Mutating a minibinder against a DUF211 domain-containing protein

The target was a DUF211 domain-containing protein from Thermoprotei.

Target sequence: MGIKKIVLDVLKMLKGPTIIDVARRLLEIDGIKSVNIKVNEIDVETLTLTITIEGTDIDFNTIKNVIEDLGGVIHSVDEVTATKE

Starting binder sequence: NRRVLRQIYADLERLSPAARRISLRVVERLLRENGGRPNRRAFQAAKLLLAYAMRQGVRALKRAGASPAEIRAAEDTLRQTVTFFQRAVDLLQ

Here is the predicted structure of the unmutated complex.
Amino acid sequence: MGIKKIVLDVLKMLKGPTIIDVARRLLEIDGIKSVNIKVNEIDVETLTLTITIEGTDIDFNTIKNVIEDLGGVIHSVDEVTATKE
Amino acid sequence: NRRVLRQIYADLERLSPAARRISLRVVERLLRENGGRPNRRAFQAAKLLLAYAMRQGVRALKRAGASPAEIRAAEDTLRQTVTFFQRAVDLLQ
């Protein structure tokens, strides 16, 4: 029961942790089974990312905090899948 | 952080009228959301979000055929706003 998939549009500082680091840190969160990160655009020291996260009972606030710790911000939540299971 | 807040407001006064109006509105909102205290993470997020939104605005002006002077003014406002927030982030170590 809970969120099983979330798709985020994320703005991140070009400097600092890499998208590999971001994926690794997100995978450490309980309930997350997979993380996909696509770089959409590089613009004046900023990366625009699509981050797709799948798992069970995903905690959005924990994801938000991890992204912010790594120098990013969630611009929008583009897709959410929730289940009763 | 009273010293840092005083410096942030001093920096606001040096901005062009357009950049100051936008930056002040955002600074006041960020302070309200954090009990009157500046938060480095919030200022960094604001920098990223404003830069993105203002760049989309510049792109829209170009698509609409705005004059070179209008585009340059928008680009200058963008530059001043981003520089201001970067300095605020640096002060908030």

All structures and outcomes here were computed predictions, and nothing was measured in the lab.

The first mutant, Leu49Phe on the binder's third helix, scored below the starting design. The leucine had rested against the target's Val73, and with phenylalanine the binder could not be placed reliably. The larger ring may have been hard to accommodate in this sequence, but there were no contacts to confirm that.

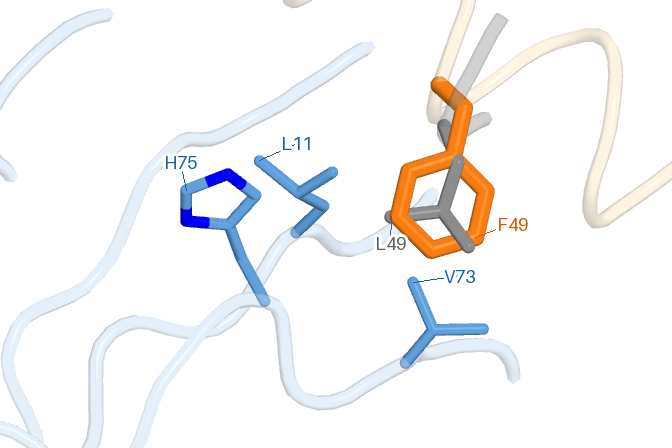
Leu49Phe beside the target's Leu11, Val73 and His75, with the old side chain in gray, the new one in orange and target residues in blue. In every panel, a dashed line is a polar contact in that particular model; the text goes by what most predictions agree on, which may be fewer bonds.

Lys47Phe, on the same helix, came out far ahead in the prediction and became the working design. Both side chains lay against the target's Met13, but an aromatic ring probably suited that nonpolar neighbor better than a chain ending in a charge. Nearby, binder Gln44 gained a hydrogen bond to the backbone of target Glu68 and a contact with Gly71, while binder Arg41 settled against the same glutamate.

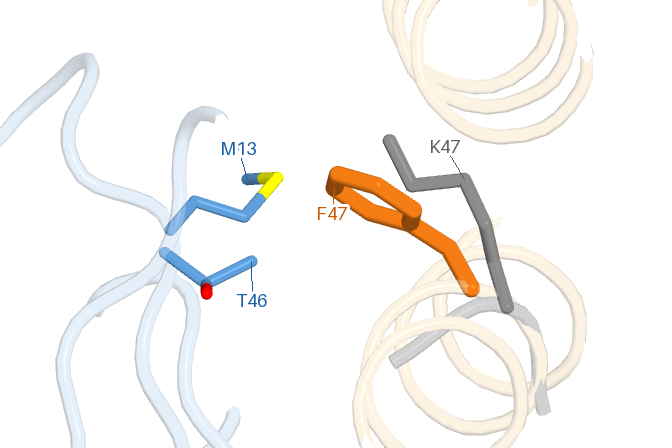
Lys47Phe with the target's Met13 and Thr46.

Gln44Leu left predicted binding about the same, so glutamine stayed. At this third-helix position, leucine still touched the target's Met13 and Gly71, but it could not make the hydrogen bonds to the backbone of Glu68 and Gly72. Binder Val89 also lost touch with target Met13. A greasier side chain beside the methionine may have offset these losses.

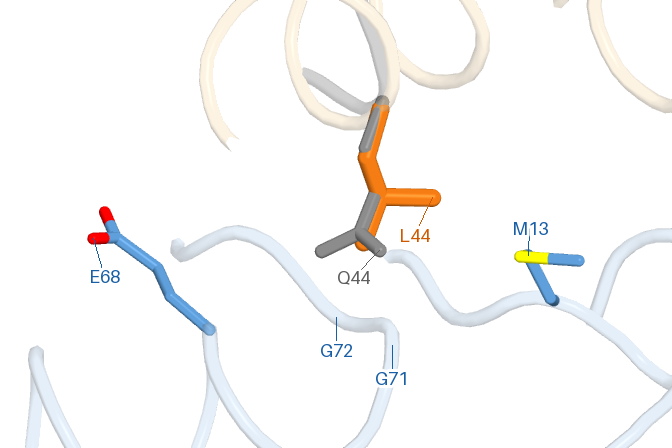
Gln44Leu with the target's Met13, Glu68, Gly71 and Gly72.

Leu48Val scored below the working design. The leucine had reached from the third helix into a patch formed by the target's Leu11, Lys12, Met13, Gly72 and Val73. Valine no longer reached Gly72, suggesting that it was too short to fill the space. Contacts also disappeared between binder Gln44 and target Gly71, and between binder Gln86 and target Glu45.

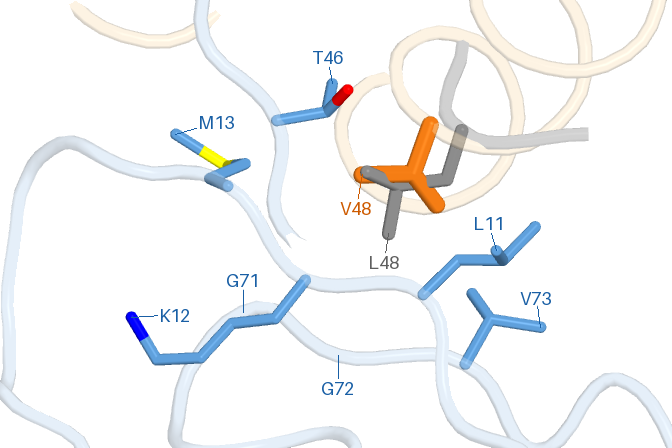
Leu48Val among target residues including Leu11, Met13, Gly72 and Val73.

Arg14Glu made no appreciable difference to the prediction and was not kept. This position lay on the binder's first helix, where neither residue made lasting contact with the target, which probably explained why even a reversal of charge was tolerated.

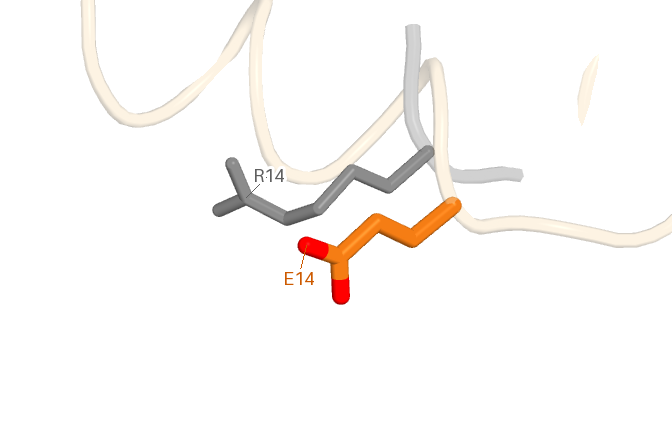
Arg14Glu, with no target residue near enough to be drawn.

With Leu49Phe+Gln86Arg, predicted binding was stronger, and both mutations entered the working design. Where leucine had touched only the target's Val73, phenylalanine spanned Leu11, Val73 and His75. On the fourth helix, arginine preserved glutamine's contact with target Glu45 and added a salt bridge to it, despite the positive charge of target Lys15 close by. Binder Phe47 also gained contacts with target Glu45 and Thr46. Leu49Phe alone had fallen behind in the starting sequence, so either its effect depended on the surrounding residues or the arginine outweighed it; the pair could not settle which.

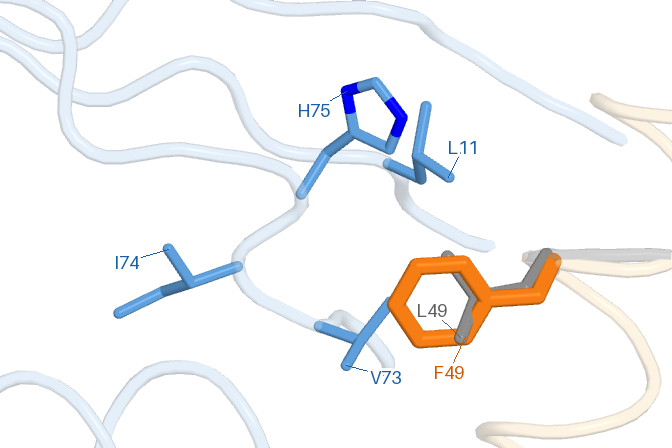
Leu49Phe with the target's Leu11, Val73, Ile74 and His75.

Phe47Ile came out far behind in the prediction. Isoleucine held on to the target's Met13 but gave up Glu45 and Thr46, and binder Gln44 lost its hydrogen bonds to the target backbone along with its contact with Gly71. Being hydrophobic was apparently not enough here, and the reach and flat face of the ring seemed to matter.

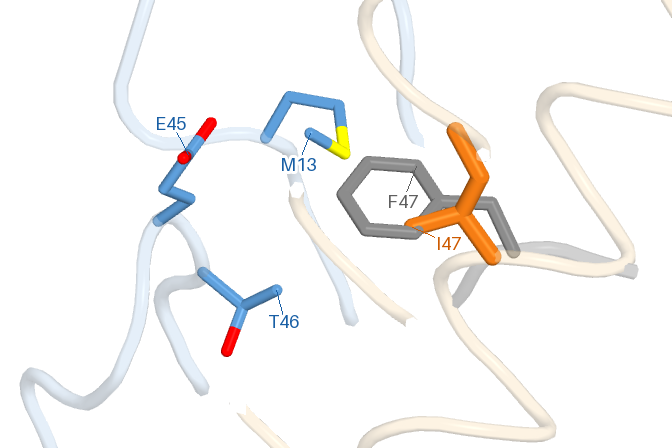
Phe47Ile with the target's Met13, Glu45 and Thr46.

The mutant Leu48Tyr+Ala51Ser scored far below the working design. On the third helix, the leucine had filled the patch around the target's Leu11, Met13 and Val73, while the alanine had only grazed target Thr46. No dependable bound arrangement emerged for the mutant. Crowding by the bulky tyrosine was a plausible cause, although the serine's share could not be separated.

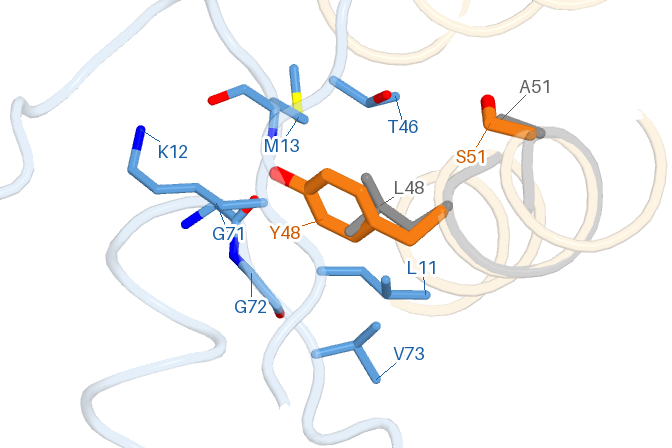
Leu48Tyr+Ala51Ser laid onto the earlier design's pose, near the target's Leu11, Met13, Thr46 and Val73.

Val82Trp, on the fourth helix, weakened predicted binding. Tryptophan touched the same target residues as valine, Val44 and Glu45, so its extra bulk found no new partner. Meanwhile binder Phe47 lost contact with target Glu45, and a salt bridge between binder Asp90 and target Lys15 disappeared. The large ring may have disturbed the fit along this edge.

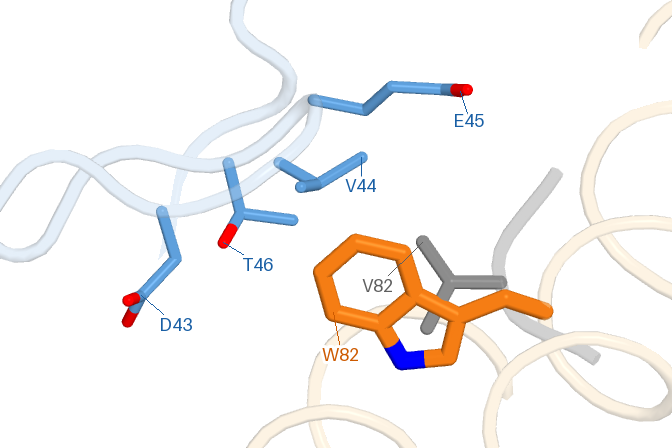
Val82Trp with the target's Asp43, Val44, Glu45 and Thr46.

Leu78Lys scored above the working design and was carried forward. The leucine, on the fourth helix, had made no consistent contact with the target, whereas lysine formed a salt bridge with its Asp43. Binder Arg55 gave up its own bridge to that aspartate and came to lie against target Glu41. The added positive charge probably allowed the binder to cover this acidic stretch more fully.

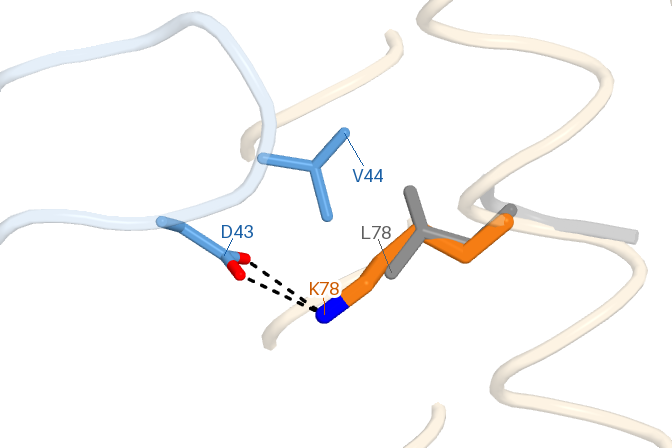
Leu78Lys with the target's Asp43 and Val44.

Predicted binding was weaker with Phe47Trp. Tryptophan retained the contacts with the target's Met13, Glu45 and Thr46, and binder Thr83 even gained a hydrogen bond to that glutamate. The contacts therefore did not explain the result, though the larger ring may have fitted less comfortably.

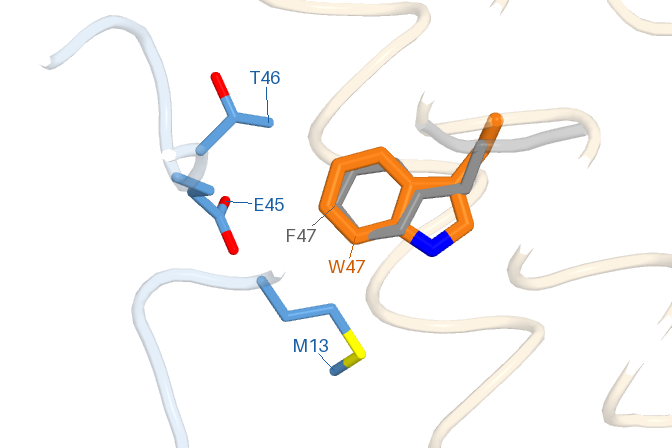
Phe47Trp with the target's Met13, Glu45 and Thr46.

Arg86Phe+Asp90Asn, both on the fourth helix, came out behind in the prediction. Phenylalanine lay against the target's Met13, Lys15 and Glu45, removing the close approach of like charges but also the salt bridge to Glu45. Asparagine just brushed target Met13, where aspartate had by then had no stable partner. The lost salt bridge may have been worth more than the new packing, but neither mutation was tested alone.

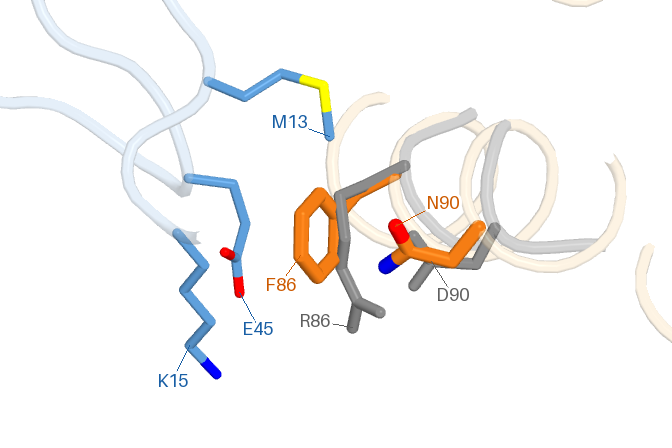
Arg86Phe+Asp90Asn with the target's Met13, Lys15 and Glu45.

For Arg41Glu+Phe47Tyr, predicted binding was far weaker. The arginine, on the third helix, had formed salt bridges with the target's Glu68 and Asp69; glutamate, sharing their charge, made no lasting contact. Tyrosine stayed against target Met13 and Thr46 but exchanged packing against Glu45 for a hydrogen bond to its backbone. Charge repulsion, the cost of accommodating a hydroxyl, or both could have been responsible.

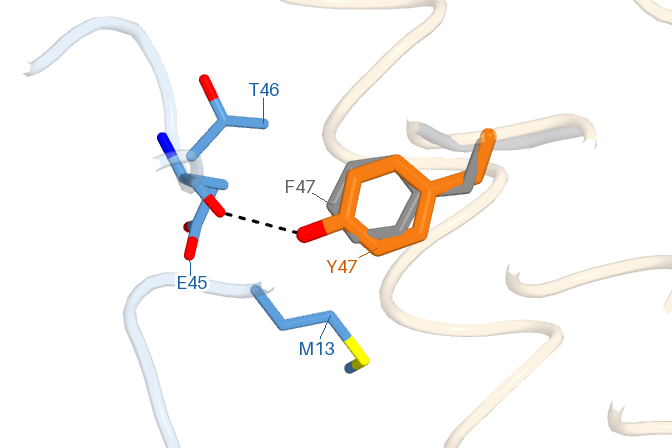
Phe47Tyr with the target's Met13, Glu45 and Thr46.

Leu48Arg fell far behind the working design in the prediction. Leucine had nestled among the target's Leu11, Met13 and Val73, and with arginine there was no trustworthy placement of the binder. Burying a long, charged side chain in that largely nonpolar patch was probably too costly.

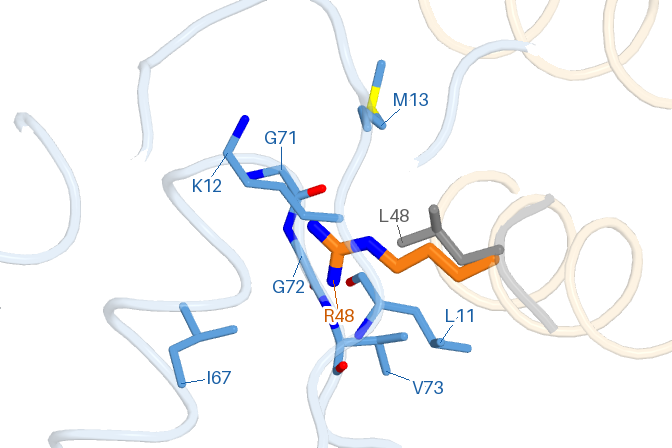
Leu48Arg laid onto the earlier design's pose, near the target's Leu11, Met13, Ile67 and Val73.

Leu48Val, now made in the updated working design, scored far below it. As before, valine kept the target's Leu11, Lys12, Met13 and Val73 but missed Gly72. Binder Val82 lost target Glu45, and neither a hydrogen bond from binder Thr83 to that glutamate nor a contact from binder Ala51 to target Thr46 made up the difference. A setback in both backgrounds suggested that leucine's length mattered.

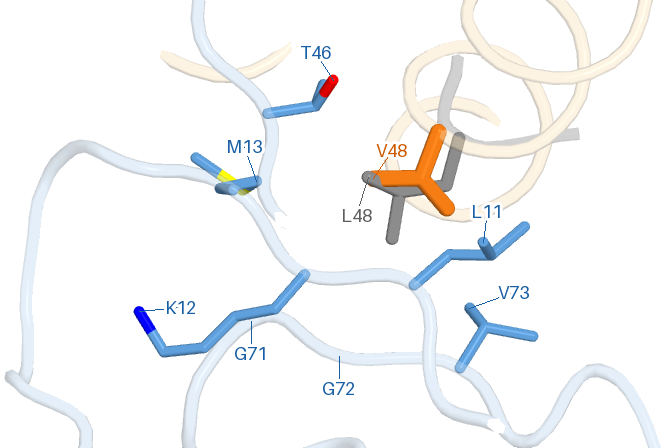
Leu48Val among target residues including Leu11, Lys12, Met13, Gly72 and Val73.

Arg41Ile+Lys78Pro scored about level with the working design and was not adopted. Isoleucine still touched the target's Glu68 but lost the salt bridges to it and to Asp69, while proline lost the bridge to target Asp43. Binder Val82 also parted from target Val44 and Glu45. In return, binder Arg55 regained its bridge to the target's Asp43, and binder Ala45 and Leu48 met target Val73 and Thr46, respectively. Those gains may have compensated, but the contacts did not fully explain the tie, particularly since proline usually disrupts helices.

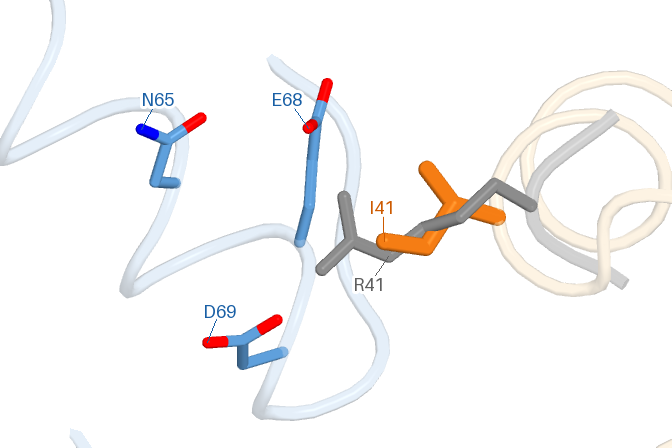
Arg41Ile with the target's Asn65, Glu68 and Asp69.

Phe47Ile, made this time with binder Lys78 in place, left predicted binding far weaker. Isoleucine again touched only the target's Met13, and binder Gln44 again lost its hydrogen bonds to the backbone of target Glu68 and Gly72. Gains elsewhere, including a salt bridge from binder Arg55 to target Asp43, did not rescue it. The repeated pattern suggested that the ring also helped to position its neighbors.

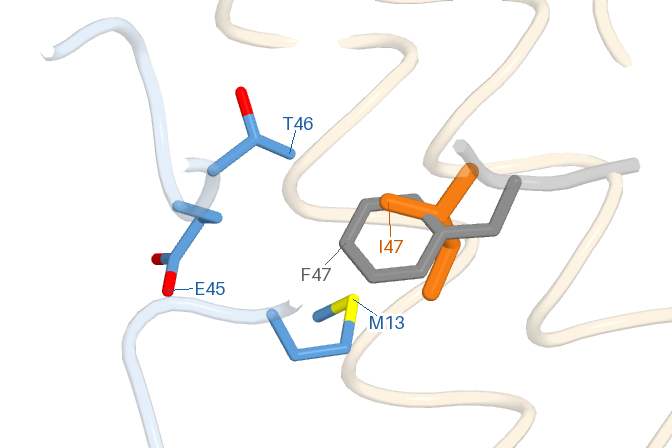
Phe47Ile beside the target's Met13, Glu45 and Thr46.

The best design overall carried Lys47Phe+Leu49Phe+Leu78Lys+Gln86Arg. It scored far above the starting design, and its interface was predicted with confidence.

Final binder sequence: NRRVLRQIYADLERLSPAARRISLRVVERLLRENGGRPNRRAFQAAFLFLAYAMRQGVRALKRAGASPAEIRAAEDTKRQTVTFFRRAVDLLQ

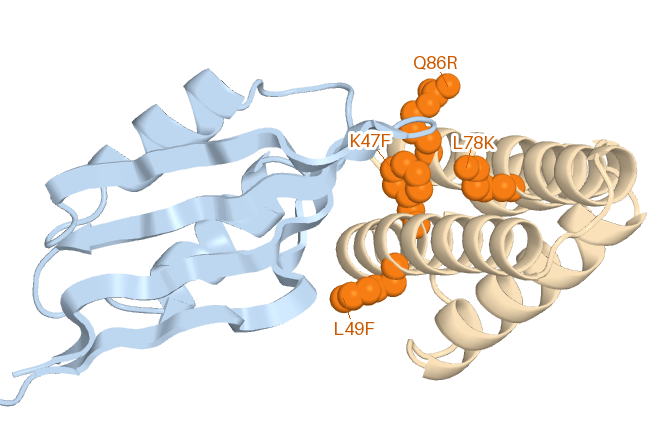
The whole final complex, with the target in pale blue, the binder in pale orange and the side chains that differ from the start as orange spheres.

Taken together, the predictions favored a closely fitted hydrophobic center on the binder's third helix. Position 47 did best with phenylalanine, lying across the target's Met13, Glu45 and Thr46, and position 48 with leucine, seated among the target's Leu11, Met13, Gly72 and Val73. Beside them, binder Phe49 and Tyr52 covered target Leu11 and His75, although that phenylalanine came out ahead only as part of a pair.

Around this center, the predictions favored positive side chains facing the target's acids: binder Lys78 at target Asp43, binder Arg55 and Arg59 at target Glu41, and binder Arg86 at target Glu45. Of these, only the lysine's benefit was isolated. Binder Arg41 bridged target Glu68 and Asp69, yet it and Lys78 could be replaced together with little change, so the rim appeared more forgiving than the center. The binder changes to avoid, by these predictions, were lysine, isoleucine or tryptophan at 47, a shorter or charged residue at 48, and tryptophan at 82. On the less certain evidence of paired mutations, they also included tyrosine at 48, an acid at 41 and the loss of the positive charge at 86.